The binder covers a surface made mostly of β-strands on a cupin 2 conserved barrel domain-containing protein from Actinomycetes. One binder strand pairs with a strand of this target, while two of the binder's three helices rest against the neighbouring sheet and loops.

Target sequence: MARTGGRDVLVQKVVIDAGGSSGWHHHPGMVIVAVQSGSVTVWDSDCSREQYGPGLPNGSVFVEHGDEPGLVTSTAGATLYATFVAPSSDPPVFRIEDNPQPCP

Starting binder, 68 residues: GVRVETLRKEDADLDEALALTIEALREAGIDGPEAARALAEFLRENGSDDEDYDFDRVVERIAAYLDR

Every structure and binding effect described here is predicted by computation, not measured. Each design alters the reference, meaning the best binder so far, beginning with the starting sequence. Substitutions come in groups, so none can take sole credit or blame. Target residues are marked as such; all others belong to the binder.

Problem. What does D11S/T21V/N46E do to the starting binder?

Solution. It is expected to enhance affinity and becomes the reference. On the strand, S11 gives up a hydrogen bond with target R3 but removes a negative charge beside target D8. In helix 1, V21 rests against target I32 and T83, which threonine only grazed. In helix 2, E46 forms a salt bridge with target R7 and contacts target V85, both scarcely reached by asparagine. Better matching of charge and nonpolar surface plausibly explains the gain.

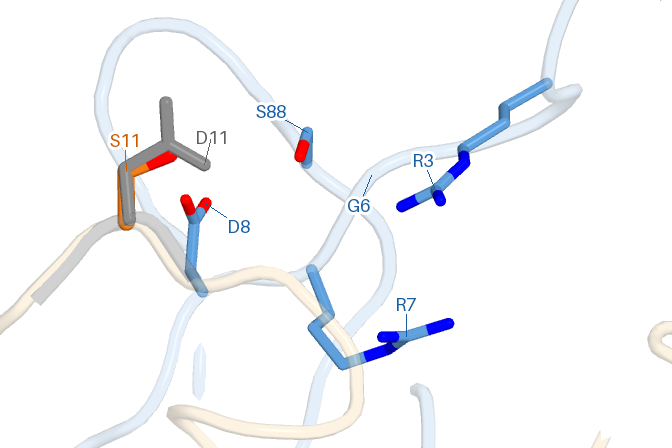
D11S near target R3, R7 and D8, with the old side chain gray, the new one orange and target residues blue. Throughout, dashed lines are the polar contacts of just the one model drawn; the text goes by what most predictions agree on, which may be fewer bonds.

Problem. How does V4R/I30K/E34G compare?

Solution. Affinity is expected to fall sharply, and the model cannot place the binder reliably. In the reference, V4 lies against target Q12 and V14, loop residue I30 against target A34 and V61, and E34 against target G59, S60 and V61. Putting charges at two nonpolar contacts while removing a side chain from the third may be too disruptive.

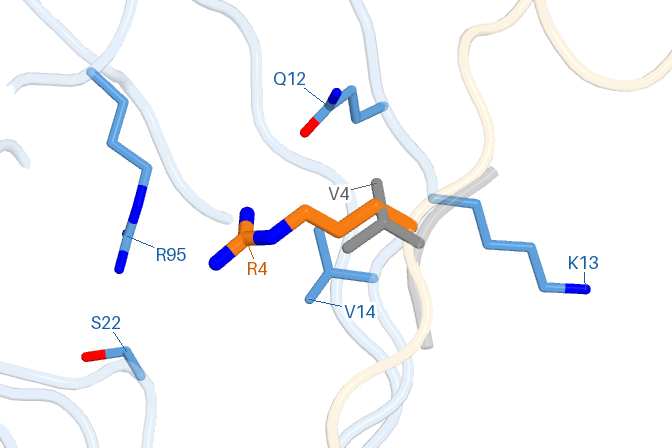
V4R beside target Q12, K13 and V14.

Problem. What follows from E10N/E34K/A38Q?

Solution. This design is expected to reduce affinity greatly. N10 preserves the strand's backbone hydrogen bond with target V9. In helix 2, however, K34 loses glutamate's hydrogen bonds to the backbone of target S60 and V61, and the larger Q38 presses against target V61. The binder shifts, and E27 leaves target Q36 and Y81, suggesting that the altered helix fits poorly.

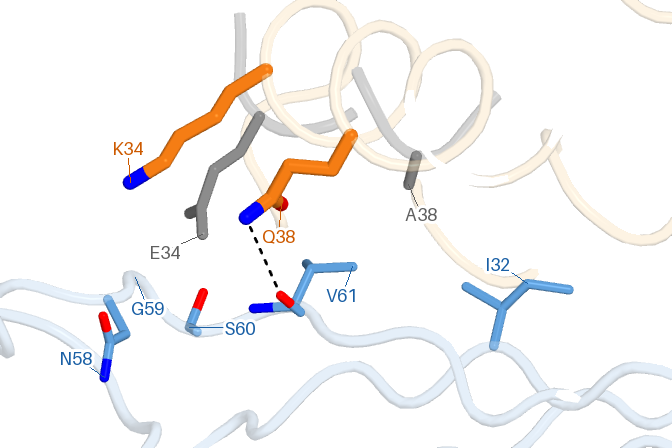
E34K and A38Q near target I32, G59, S60 and V61.

Problem. Does T6I/R8A/E27R change the picture?

Solution. Expected affinity stays about level, so the reference stands. I6 touches target L10 as threonine did, and A8 keeps arginine's backbone bond and packing with target V11. In helix 1, R27 loses a hydrogen bond with target Q36 but still lies on target Y81. These positions seem to accept quite different side chains.

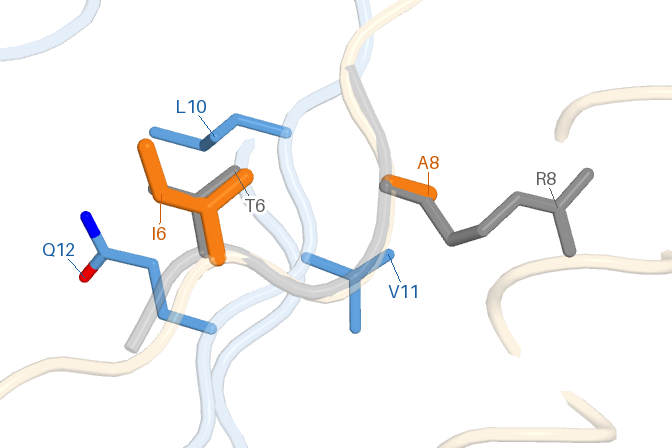
R8A and T6I along target L10, V11 and Q12.

Problem. Where does R8M/V21T/E46Y lead?

Solution. The substitutions are expected to reduce affinity. M8 preserves the contacts with target V11, while T21 keeps target I32 but loses target T83. Y46 lies against target M30 and V85 at the cost of the salt bridge with target R7. An uncharged ring may be a poor exchange for that charge pair.

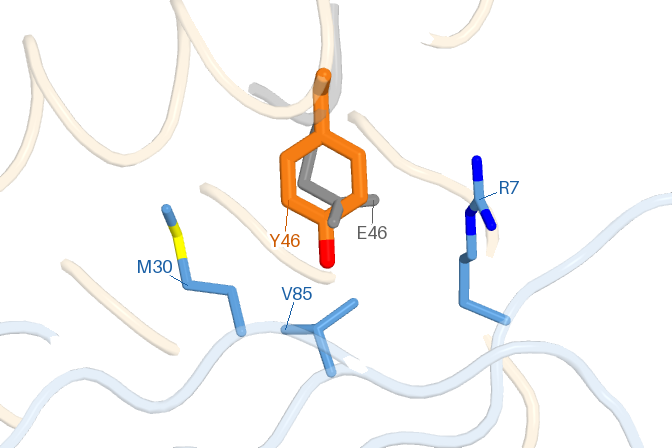
E46Y among target R7, M30 and V85.

Problem. What is the effect of S11E/E16P/E45D?

Solution. Lower affinity is expected. E11 gains a hydrogen bond with target S88 but brings negative charge back beside target D8. Position 16 has no lasting target contact before or after, though proline could disturb helix 1. D45 retains the contact with target M30 and the hydrogen bond with target H65, making repulsion or helix strain the likelier cause.

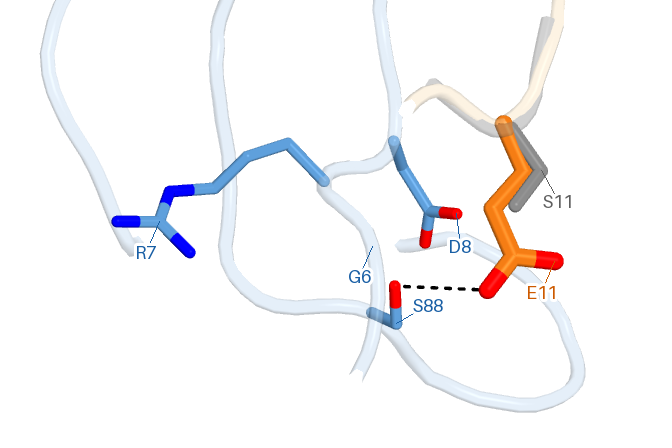
S11E near target R7, D8 and S88.

Problem. How does the binder fare with R8A/L14F/R61S?

Solution. This combination is expected to enhance affinity, and it is carried forward as the reference. A8 maintains the contacts with target V11. In helix 1, F14 only brushes target R7, against which leucine packed, and position 61 in helix 3 makes no lasting target contact either way. E45 gains packing against target H65, but several other contacts disappear. The contacts do not explain the improvement.

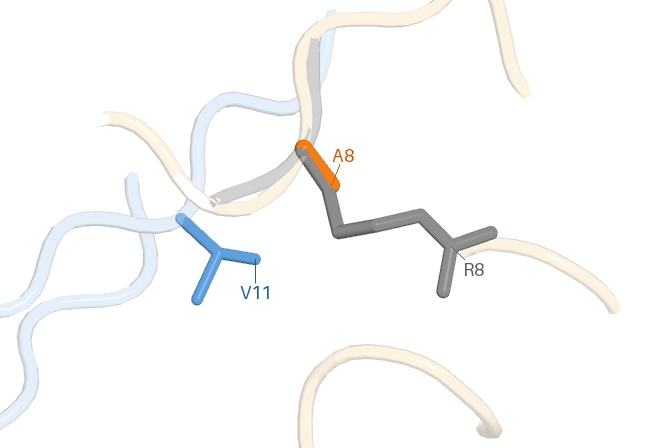
R8A beside target V11.

Problem. What happens with S11D/E27R/E46N?

Solution. A large drop in affinity is expected. D11 again puts like charge near target D8, and N46 loses both the salt bridge and a hydrogen bond with target R7. R27 stays on target Y81 but loses the bond with target Q36. Since E27R appeared earlier in a neutral design, suspicion falls on the two reversions to starting residues.

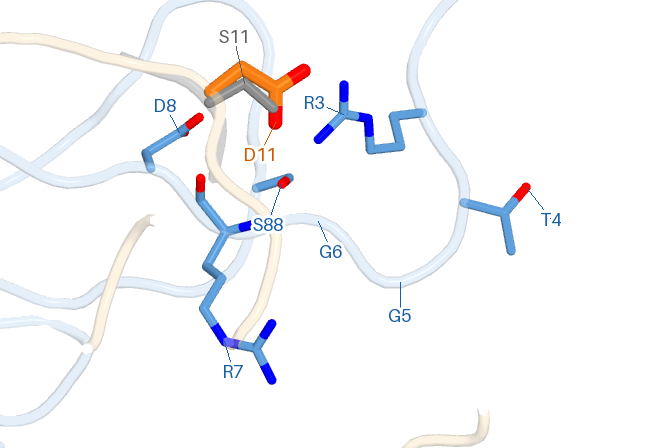
S11D near target R3, R7, D8 and S88.

Problem. What should we make of L7F/A8I/L25N?

Solution. It is expected to reduce affinity severely, and no trustworthy binding arrangement emerges. In the reference, L7 fits against target V11, K13 and Y81, with A8 also on target V11. Bulkier replacements might crowd this stretch. L25, in helix 1, only skims target I32, A34 and V61, so polar asparagine may instead be harming the binder's own fold.

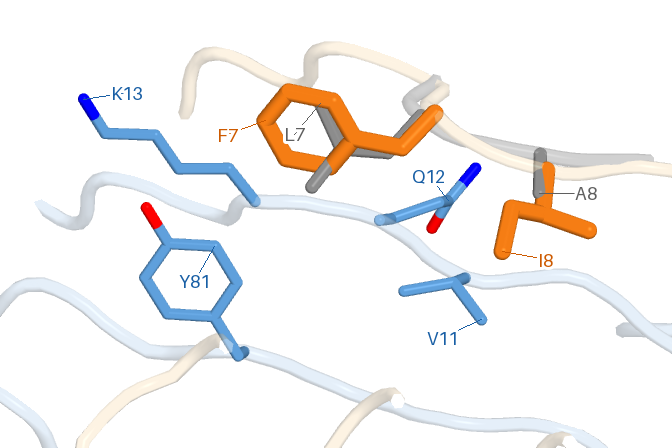
L7F and A8I near target V11, K13 and Y81.

Problem. How does L7G/E10R/L20V perform?

Solution. Affinity is expected to remain much the same, and the reference is kept. G7 loses leucine's packing but retains the backbone bond with target V11. In helix 1, V20 holds target V9 and lets go of target V11. R10 trades the backbone bond with target V9 for a salt bridge with target D8, a hydrogen bond with target S89 and contact with target P92. Those gains may offset the losses.

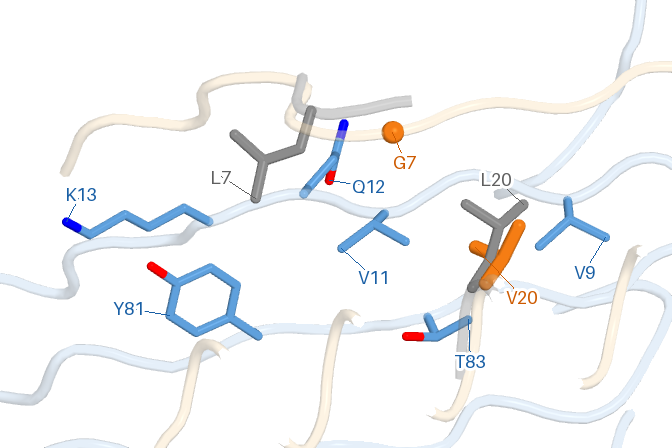
L7G and L20V facing target V9, V11, K13 and Y81.

Problem. What comes of A8S/E34N/E46K?

Solution. The design is expected to reduce affinity steeply, with its position on the target left uncertain. K46 replaces the acidic partner of target R7 with a positive charge, so repulsion is a reasonable suspect. Whether S8 keeps the contacts with target V11, or N34 those with target S60 and V61, cannot be judged.

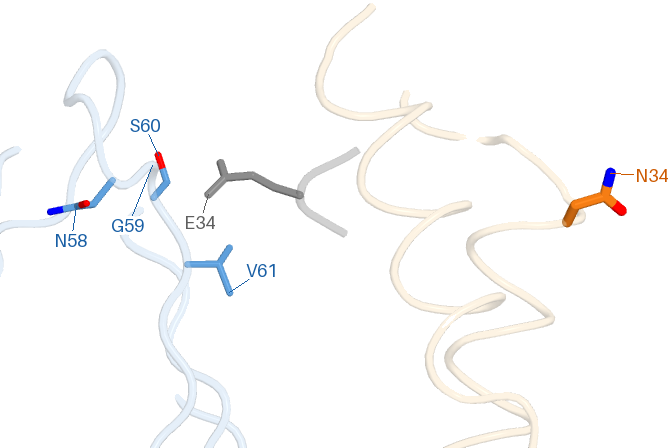
E34N near target G59, S60 and V61, with the variant overlaid on the reference's pose.

Problem. What difference does T6V/A8L/E34S make?

Solution. Little change in affinity is expected, leaving the reference in place. V6 settles against target L10, which threonine now only brushes, and L8 keeps the contacts with target V11. S34 loses glutamate's hydrogen bonds and hardly reaches target V61. Those bonds therefore appear dispensable, at least in this combination.

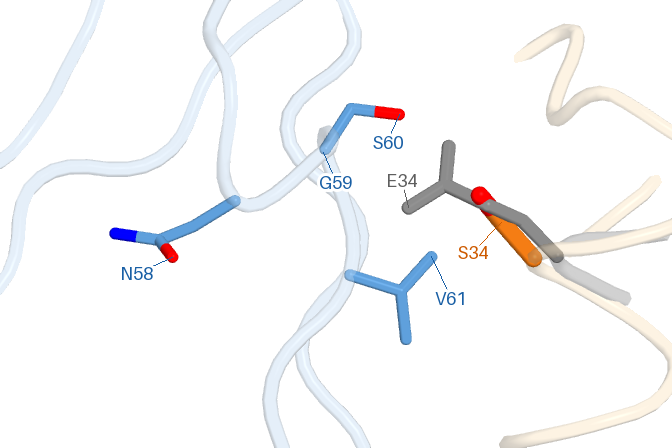
E34S near target G59, S60 and V61.

Problem. How does D13Q/A38F/E46M turn out?

Solution. Expect affinity to be much reduced. Loop residue Q13 loses aspartate's hydrogen bond with target R7, and M46 touches target R7 and V85 without forming a salt bridge. F38 spreads across target I32, V61, F62 and V63, where alanine made only glancing contact, while A28 loses target A34 and Q36. The ring may wedge the helices away, just as target R7 loses two acidic neighbours.

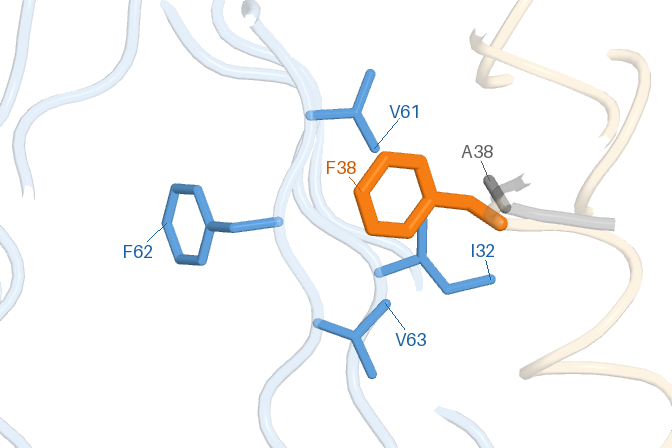
A38F against target I32, V61, F62 and V63.

Problem. What results from T6V/V21P/A28S?

Solution. These substitutions are expected to reduce affinity substantially. V6 contacts target L10, as it did in a neutral design. P21 trades target I32 for target T83 and probably distorts helix 1, since proline cannot donate a backbone hydrogen bond. S28 hydrogen-bonds with target Q36 and stays on target Y81, but loses alanine's packing on target A34.

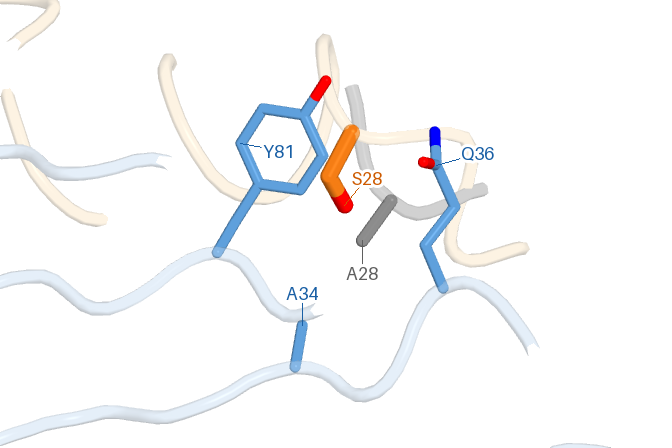
A28S beside target A34, Q36 and Y81.

Problem. How does F14I/E27I/E45M measure up?

Solution. The expected effect is reduced affinity. I14 makes fuller contact with target R7 than phenylalanine did. I27 remains on target Y81 and M45 on target M30 and H65, but the hydrogen bonds these positions made with target Q36 and H65 are gone. Although E41 picks up a bond with target H65, the added nonpolar side chains apparently do not make up the difference.

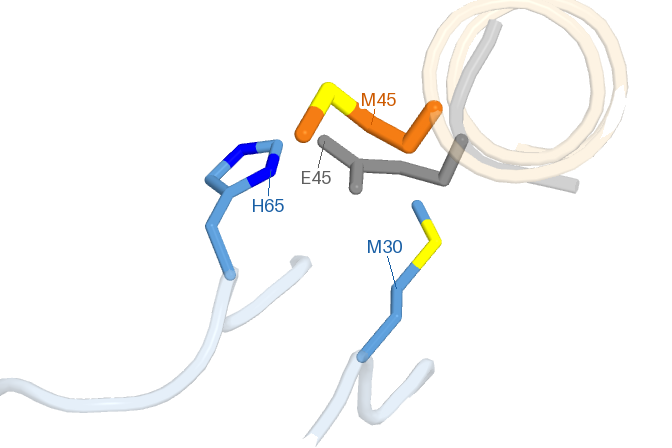
E45M beside target M30 and H65.

Problem. What does V4E/E10M/A24G bring?

Solution. It is expected to reduce affinity. E4 still lies on target Q12 and V14, M10 keeps the backbone bond with target V9, and G24, like alanine, only grazes target Y81 and T83. Such similar contacts explain little. Glutamate may suit the strand less well than valine, or glycine may loosen helix 1.

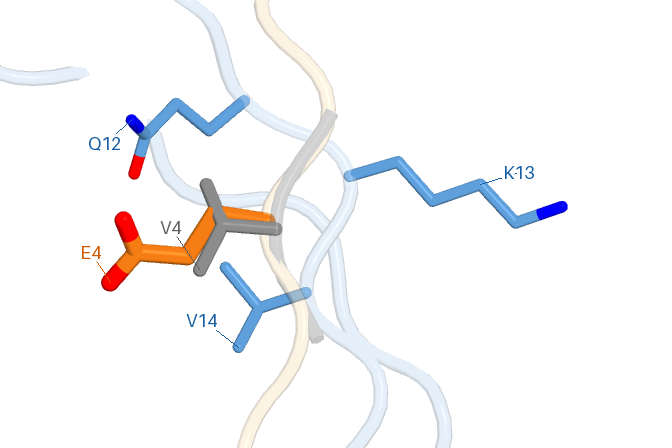
V4E beside target Q12, K13 and V14.

Problem. What is the outcome of L25T/E34T/A38I?

Solution. Affinity is expected to decline greatly. T25 loses leucine's faint target contacts, and T34 touches target V61 without glutamate's hydrogen bonds. I38 presses on target I32 and V61, while A28 again loses target A34 and Q36. Crowding is a plausible cause, as is placing three β-branched residues in helices, which tend to disfavor them.

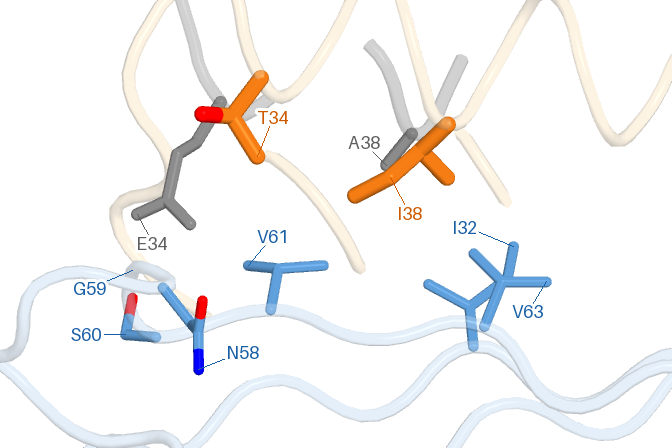
E34T and A38I near target I32, G59, S60 and V61.

The best design overall combines D11S/T21V/N46E with R8A/L14F/R61S. It has a confidently modelled interface and is expected to enhance affinity relative to the start.

Final sequence: GVRVETLAKESADFDEALALVIEALREAGIDGPEAARALAEFLREEGSDDEDYDFDRVVESIAAYLDR

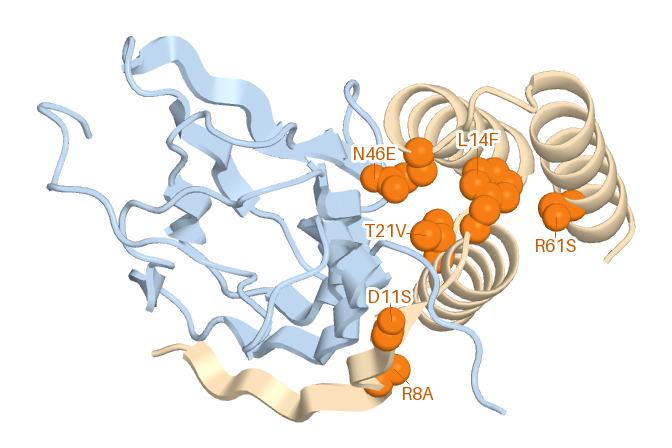
The whole final complex, with the target pale blue, the binder pale orange and side chains that differ from the start shown as orange spheres.

For this target, the predictions favor a binder whose first twelve residues pair, backbone to backbone, along target R7 to D17. Side chains at 6 and 8 have some freedom, whereas valine is preferred to a charged residue at 4. Near target R7 and D8, they favor glutamate at 46 to pair with the arginine and neutral serine at 11 beside the aspartate. Every design that replaces E46 or makes position 11 acidic again is expected to reduce affinity.

Across the sheet, the predictions favor compact nonpolar side chains: V21 on target I32, A28 on target A34 and Y81, and I30 on target A34 and V61. E45 suits target H65, and E34 bonds to the backbone of target S60 and V61, though serine can be tolerated there. Bulk at 38, polar residues at 25 and proline in helix 1 look best avoided, with the caution that each appears only alongside other substitutions.